# Reshaping a nanobody against a Prochlorococcus DUF2808 protein

The target is a DUF2808 domain-containing protein from the marine cyanobacterium Prochlorococcus.

Target sequence: MFKKKLLSAIKKSFFIGFSAFLFGTGSSILAPRTSASPGFFEYQWDPEPGYKRLKYYQSSSERNERSTYYFFLRGKDRKEDIKKLTIAIPDYFKATIKTKKLNLCKVKVGGYTERTRCLENIPSLIEVNDKQTIIDIFPEKPIPFNKDNYAVVMKIFNPRKRGMFQFRALSQNADEIPISTYLGTWNIDVQ

Starting nanobody: QVQLQESGGGLVQAGGSLRLSCAASGFTFIPDQMGWYRQAPGKEREFVAAITSELSAGYADSVKGRFTISRDNAKNTVYLQMNSLKPEDTAVYYCAAFYFTKDSFYEYWGQGTQVTVSS

Predicted starting complex, target first:
Amino acid sequence: MFKKKLLSAIKKSFFIGFSAFLFGTGSSILAPRTSASPGFFEYQWDPEPGYKRLKYYQSSSERNERSTYYFFLRGKDRKEDIKKLTIAIPDYFKATIKTKKLNLCKVKVGGYTERTRCLENIPSLIEVNDKQTIIDIFPEKPIPFNKDNYAVVMKIFNPRKRGMFQFRALSQNADEIPISTYLGTWNIDVQ
Amino acid sequence: QVQLQESGGGLVQAGGSLRLSCAASGFTFIPDQMGWYRQAPGKEREFVAAITSELSAGYADSVKGRFTISRDNAKNTVYLQMNSLKPEDTAVYYCAAFYFTKDSFYEYWGQGTQVTVSS
């Protein structure tokens, strides 16, 4: 049996479901917004109860510009070893994503005195589907559950279209029966 | 229009049992995975249990042996039987459904149901 292919009909339910159910009857309903800094975004809509925002770094937020992305999976973002990582990308994020421009790193998360950088490349099999809506990452050794910080590093030219793009992260643990778990969402702002 | 509706939450004494249900409606397909997550006040959401459409189940270590997940694919309904409840099981329990394709994955979440375990 081929379990396929009602993708486009279902996407809108996900978005609407996030907005409607957080507060029940008479609760505040915040319309989704496409703009702005992360702080203001948090007040513009109510995310789904399971929603978790993940931190990222981008070297440029400008449309059509070259940008290096670090999609962080910090120690506190992980609750178990990760044997497989999947990133779902909105189909309207029109950028060329090449496998050779992707890698998994143990990272230094930048701050006031230091920039974000890759400390150690983690050997991985990385696959991008034909539509560039899925990145699958299979590290040779599972990403460990510990306090270290990891990131998926992506080098692209930003898309021509401005907006906010939700990159959703899903992991499989290393249990004998692999169960998929939602890790969180990187809300990418392109200006 | 896809919806997940949880039921069966409530107040129970430690050592007691509860059975949660989550009915999925508006799907034209069987979700590849359904499961339960929970969030206690001041804590991050955590995984509890999940079950695939082939009825293979996985559990968080904290609930193994006490909780049992099951699923009725014909009704698109997932159940969580919670036995030997402890005060630390107190949380809002969220139902989730996942559908995986080669082109994306889709996640759906319920509103949550409160489970309170008193000493």

The site combines target strands, including Ala88, Arg168, Leu170 and Tyr182, with loops around Gly50, Lys131 and Ile179. Numbering runs sequentially along each chain and follows no antibody scheme.

None of these nanobodies has been made or assayed, so all structures and outcomes are predictions. Each mutant is built from, and compared with, the best design so far, called the incumbent.

## 1. Tyr106Met

Binder Tyr106, in CDR3, has no consistent contact with the target. The methionine mutant ranks worse. The pose moves and Met106 only grazes target Arg168, which does little to explain the decline.

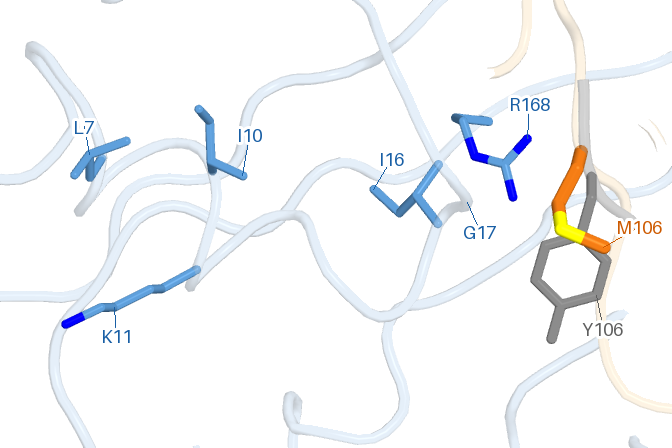
Tyr106Met with target Leu7, Ile10 and Arg168, showing the old side chain in gray, the new in orange and target residues in blue. Here and below, any dashes link polar atoms that lie close in one sampled model; the description keeps to bonds found in a majority of the models.

## 2. Lys102Met

In CDR3, Lys102 hydrogen-bonds through its backbone to target Asn129. Methionine gives a far poorer predicted binder, which cannot be placed reliably on the target. Methionine has the same backbone, so that bond alone does not explain the result.

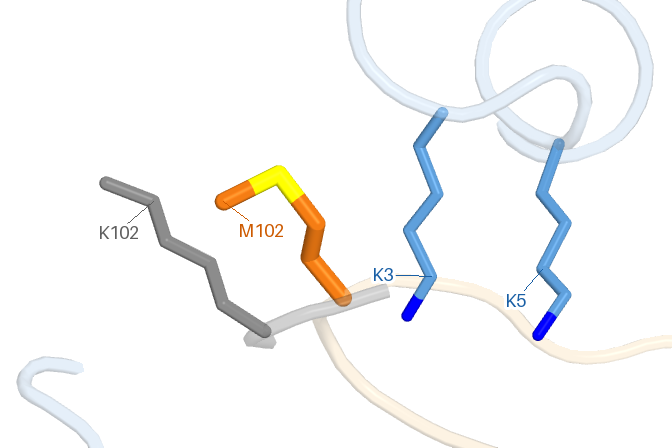
Lys102Met with target Lys3 and Lys5.

## 3. Phe105Ala

Phe105 of CDR3 rests against target Thr86, Ala88, Arg168 and Leu170, and its backbone hydrogen-bonds to Arg168. With alanine, the design ranks far worse. No dependable pose emerges, probably because a methyl group cannot cover this largely nonpolar patch.

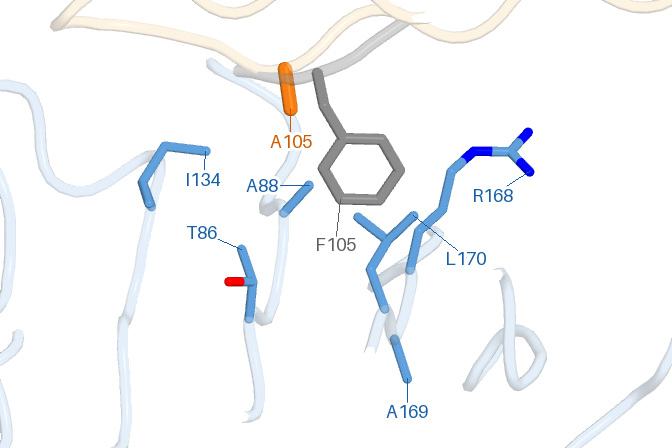
Phe105Ala with target Thr86, Ala88, Arg168 and Leu170.

## 4. Ser56Leu

Ser56 in CDR2 lies against target Ile177. The leucine mutant outperforms the start in silico and becomes the incumbent.

Leu56 only brushes target Ile177 and Ile179, but the pose adjusts. Binder Tyr99 now meets target Lys3, and binder Glu107 forms a salt bridge with target Arg168, while binder Arg45 loses its hydrogen bond to the backbone of target Tyr182. Leucine suits its hydrophobic neighbors, though the gain may owe as much to the repositioning.

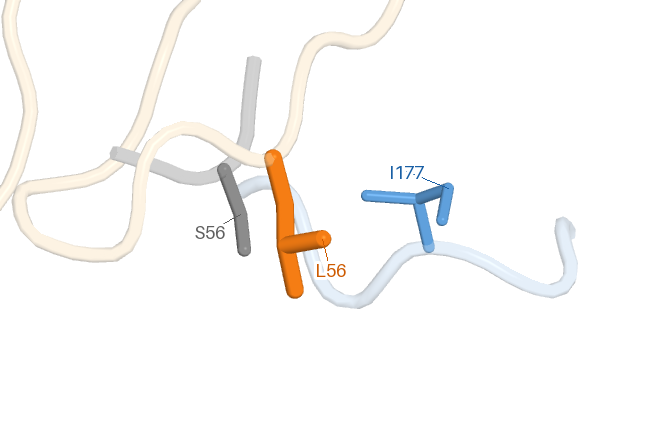
Ser56Leu with target Ile177.

## 5. Phe105Val

In the incumbent, binder Phe105 covers its earlier patch plus target Ala169. Valine ranks about the same and is not kept. It retains target Ala88, Leu170 and the backbone bond to Arg168, while contacts elsewhere are traded. A modest hydrophobic side chain apparently suffices where alanine does not.

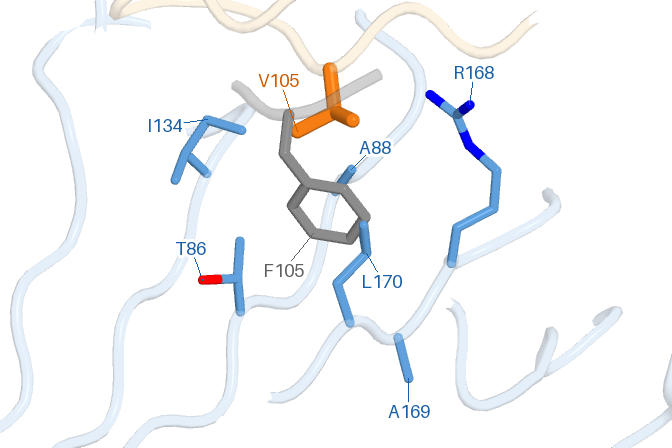
Phe105Val with target Ala88, Arg168 and Leu170.

## 6. Phe105Tyr

This replacement adds a hydroxyl to the binder ring that covers target Ala88 and Leu170. The modelled interface deteriorates. Tyr105 still reaches both but loses the backbone bond to target Arg168, and binder Phe98 leaves target Leu170 and Tyr182. The added length and polarity may fit the patch poorly.

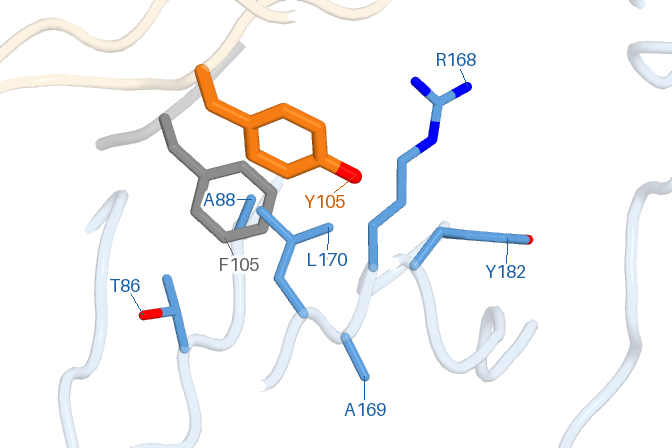
Phe105Tyr with target Ala88, Arg168, Leu170 and Tyr182.

## 7. Tyr106Phe

In the incumbent's pose, binder Tyr106 touches target Leu7 and Ile10. Removing its hydroxyl leaves the ranking essentially unchanged, and tyrosine stays. Phe106 meets target Ala20 instead, suggesting that this position has no fixed partner.

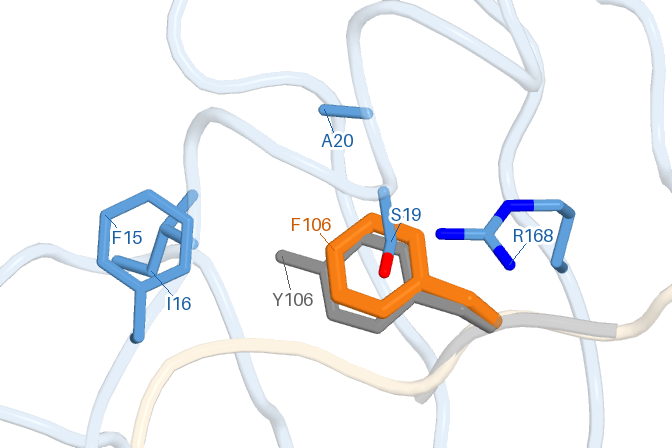
Tyr106Phe with target Phe15, Ile16 and Ala20.

## 8. Thr28Ile

Thr28, in CDR1, skims target Phe2 and Lys5. The isoleucine mutant is a comparable predicted binder and is not adopted. Ile28 finds no lasting contact, so its extra hydrophobic surface probably goes unused.

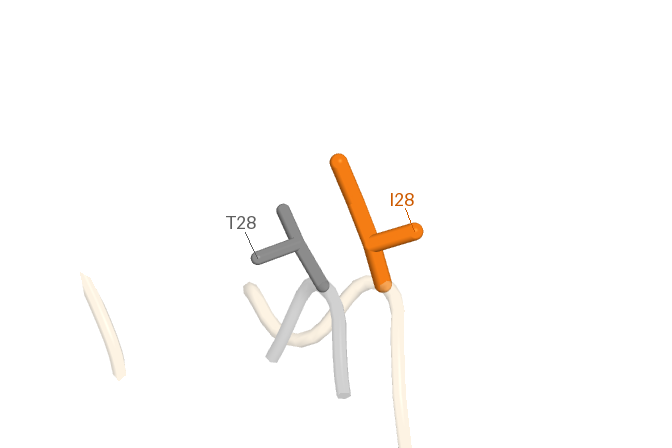
Thr28Ile, with no target residue near enough to draw.

## 9. Gln33Ile

Gln33 of CDR1 sits against target Ser180 and hydrogen-bonds to its backbone. Isoleucine underperforms severely in silico. The complex has no reliable arrangement, plausibly because a hydrocarbon side chain cannot supply that bond.

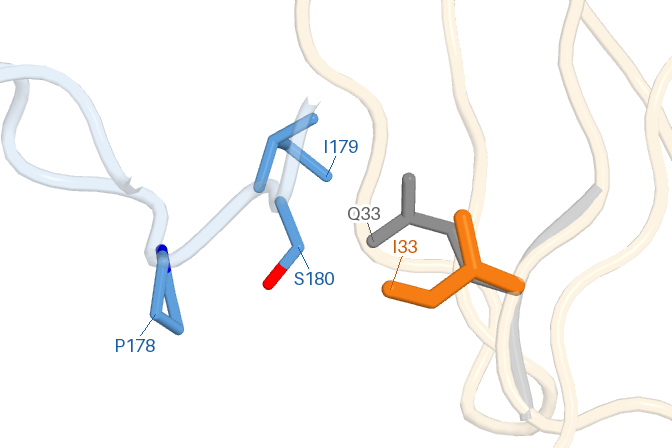
Gln33Ile with target Pro178, Ile179 and Ser180.

## 10. Tyr99Leu

Tyr99 in CDR3 contacts target Lys3 and Leu6 and hydrogen-bonds to the Lys3 backbone. The leucine mutant ranks level with the incumbent, which stays. Leu99 has no persistent partner, so the tyrosine's contacts seem to contribute little.

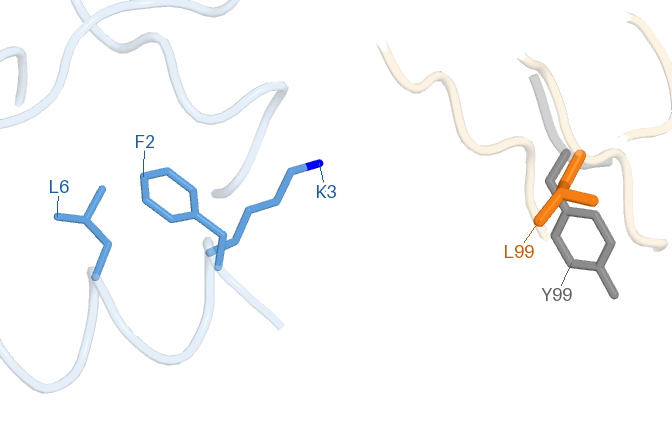
Tyr99Leu with target Phe2, Lys3 and Leu6.

## 11. Tyr99Lys

Here a positive charge replaces the same binder ring beside target Lys3 and Leu6. The modelled interface holds steady, and the incumbent is retained. Lys99 does not engage the target, further suggesting that these contacts are dispensable.

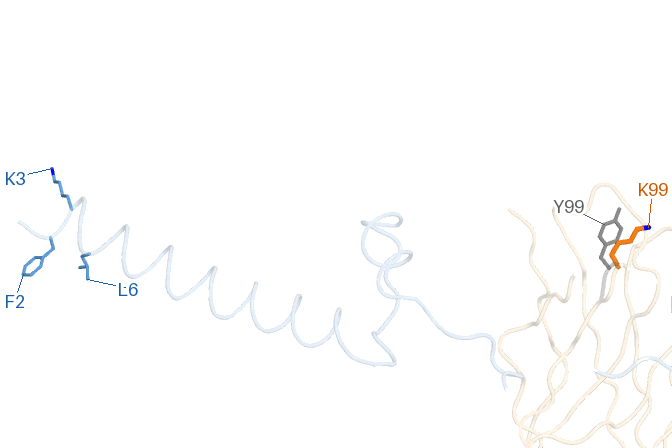
Tyr99Lys with target Phe2, Lys3 and Leu6.

## 12. Glu107Asp

Glu107 of CDR3 forms a salt bridge with target Arg168 and leans on target Tyr182. Aspartate yields a better predicted binder and joins Leu56 in the incumbent.

Asp107 keeps the salt bridge but gives up Tyr182. As the pose moves, binder Tyr37 picks up that tyrosine, binder Gln33 meets target Ile179, and binder Tyr99 switches its hydrogen bond to the backbone of target Ile10. The shorter acid may preserve the charge pair while letting other residues settle more favorably.

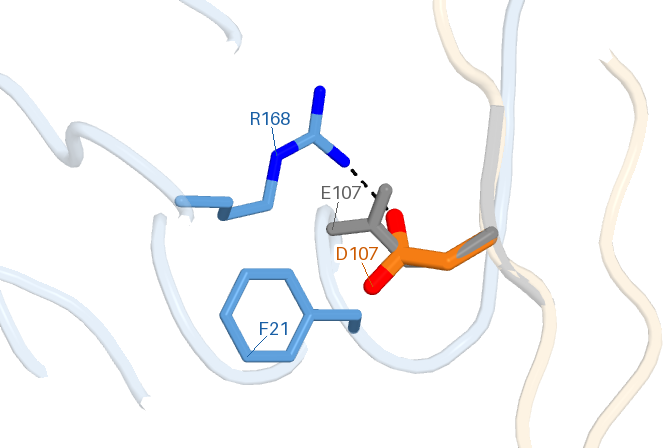
Glu107Asp with target Phe21 and Arg168.

## 13. Gln33Arg

Binder Gln33 now touches target Ile179 and still bonds to the backbone of target Ser180. The arginine mutant ranks far worse, and its placement is uncertain. Arginine can donate hydrogen bonds, but its length and charge probably do not suit this spot.

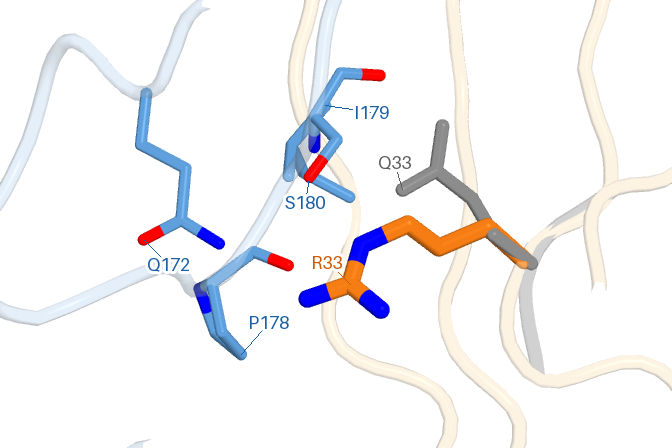
Gln33Arg with target Gln172, Ile179 and Ser180.

## 14. Gln33Leu

Leucine is close in size to binder Gln33, the partner of target Ile179 and Ser180. The result is a much poorer predicted binder with no trustworthy pose. Together with isoleucine and arginine, it suggests that the position needs a neutral hydrogen-bonding group with glutamine's reach.

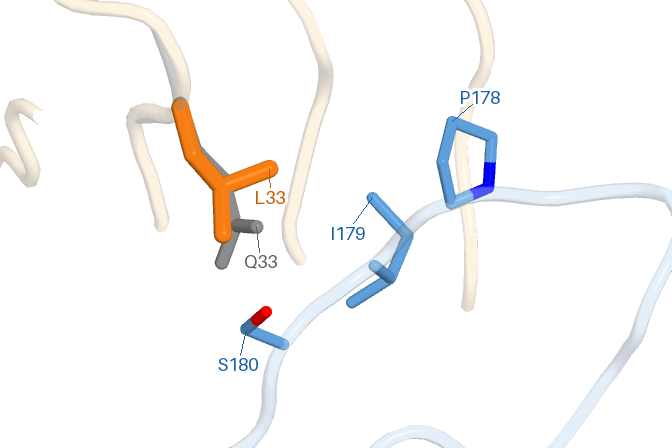
Gln33Leu with target Pro178, Ile179 and Ser180.

## 15. Phe29His

Phe29 in CDR1 lies against target Ile10 and Ser13. Histidine underperforms in silico. His29 contacts target Phe2 instead, and binder Tyr99 loses its bond to target Ile10. The smaller, more polar ring may support the local hydrophobic packing less well.

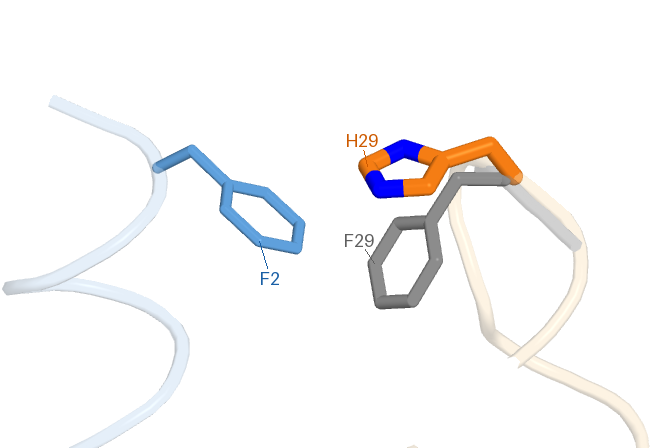
Phe29His with target Phe2.

## 16. Ser104Tyr

Ser104 of CDR3 makes only glancing contact with target Ile134. With tyrosine the modelled interface improves, and this mutant becomes the incumbent. Tyr104 lies across target Asp91, Lys131 and Thr133, although binder Tyr99 loses its bond to target Ile10. A large ring with a polar tip likely suits this polar surface, which serine leaves uncovered.

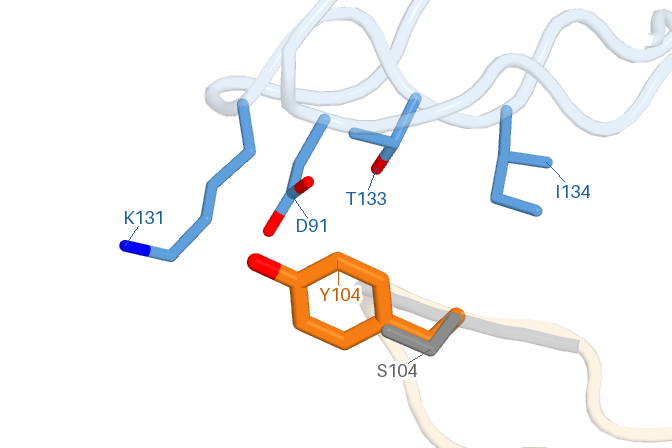
Ser104Tyr with target Asp91, Lys131, Thr133 and Ile134.

## The resulting design

The best design overall is Ser56Leu/Ser104Tyr/Glu107Asp. It ranks far better than the start, and its interface is predicted with confidence.

Final sequence: QVQLQESGGGLVQAGGSLRLSCAASGFTFIPDQMGWYRQAPGKEREFVAAITSELLAGYADSVKGRFTISRDNAKNTVYLQMNSLKPEDTAVYYCAAFYFTKDYFYDYWGQGTQVTVSS

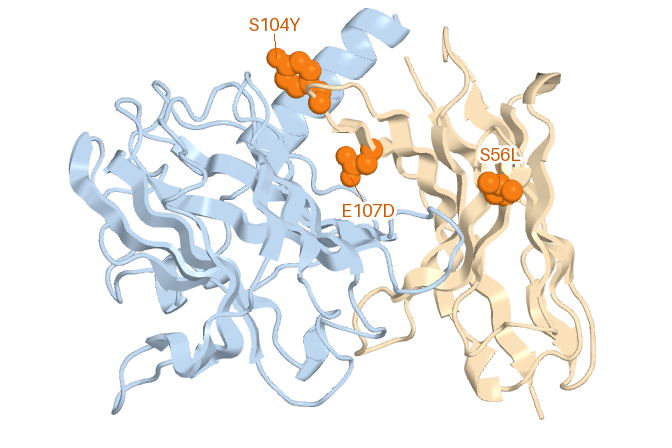
The final complex, with the target in pale blue, the binder in pale orange and the replaced side chains as orange spheres.

## What this target wants

The predictions favor a CDR3 that covers the target's strands with hydrophobic side chains: binder Phe98 on target Tyr182, Phe100 on target Leu170, and phenylalanine or valine at 105 over target Ala88 and Leu170. Beside these, they favor aspartate at 107 to pair with target Arg168, and tyrosine at 104 against target Asp91, Lys131 and Thr133.

Along the target loop from Ile177 to Ser180, the preferred binder residues are glutamine at 33, for its hydrogen bond to the target backbone, and leucine at 56. Binder framework residues Tyr37, Phe47 and Trp109 extend the modelled interface over target Ile179, Thr181 and Tyr182, though no mutant probes them. Binder positions 28 and 99 tolerate the replacements tried, without gain.

The predictions argue most strongly against aliphatic residues or arginine at binder position 33, alanine at 105, and methionine in place of Lys102. They also disfavor tyrosine at 105, methionine at 106 and histidine at 29.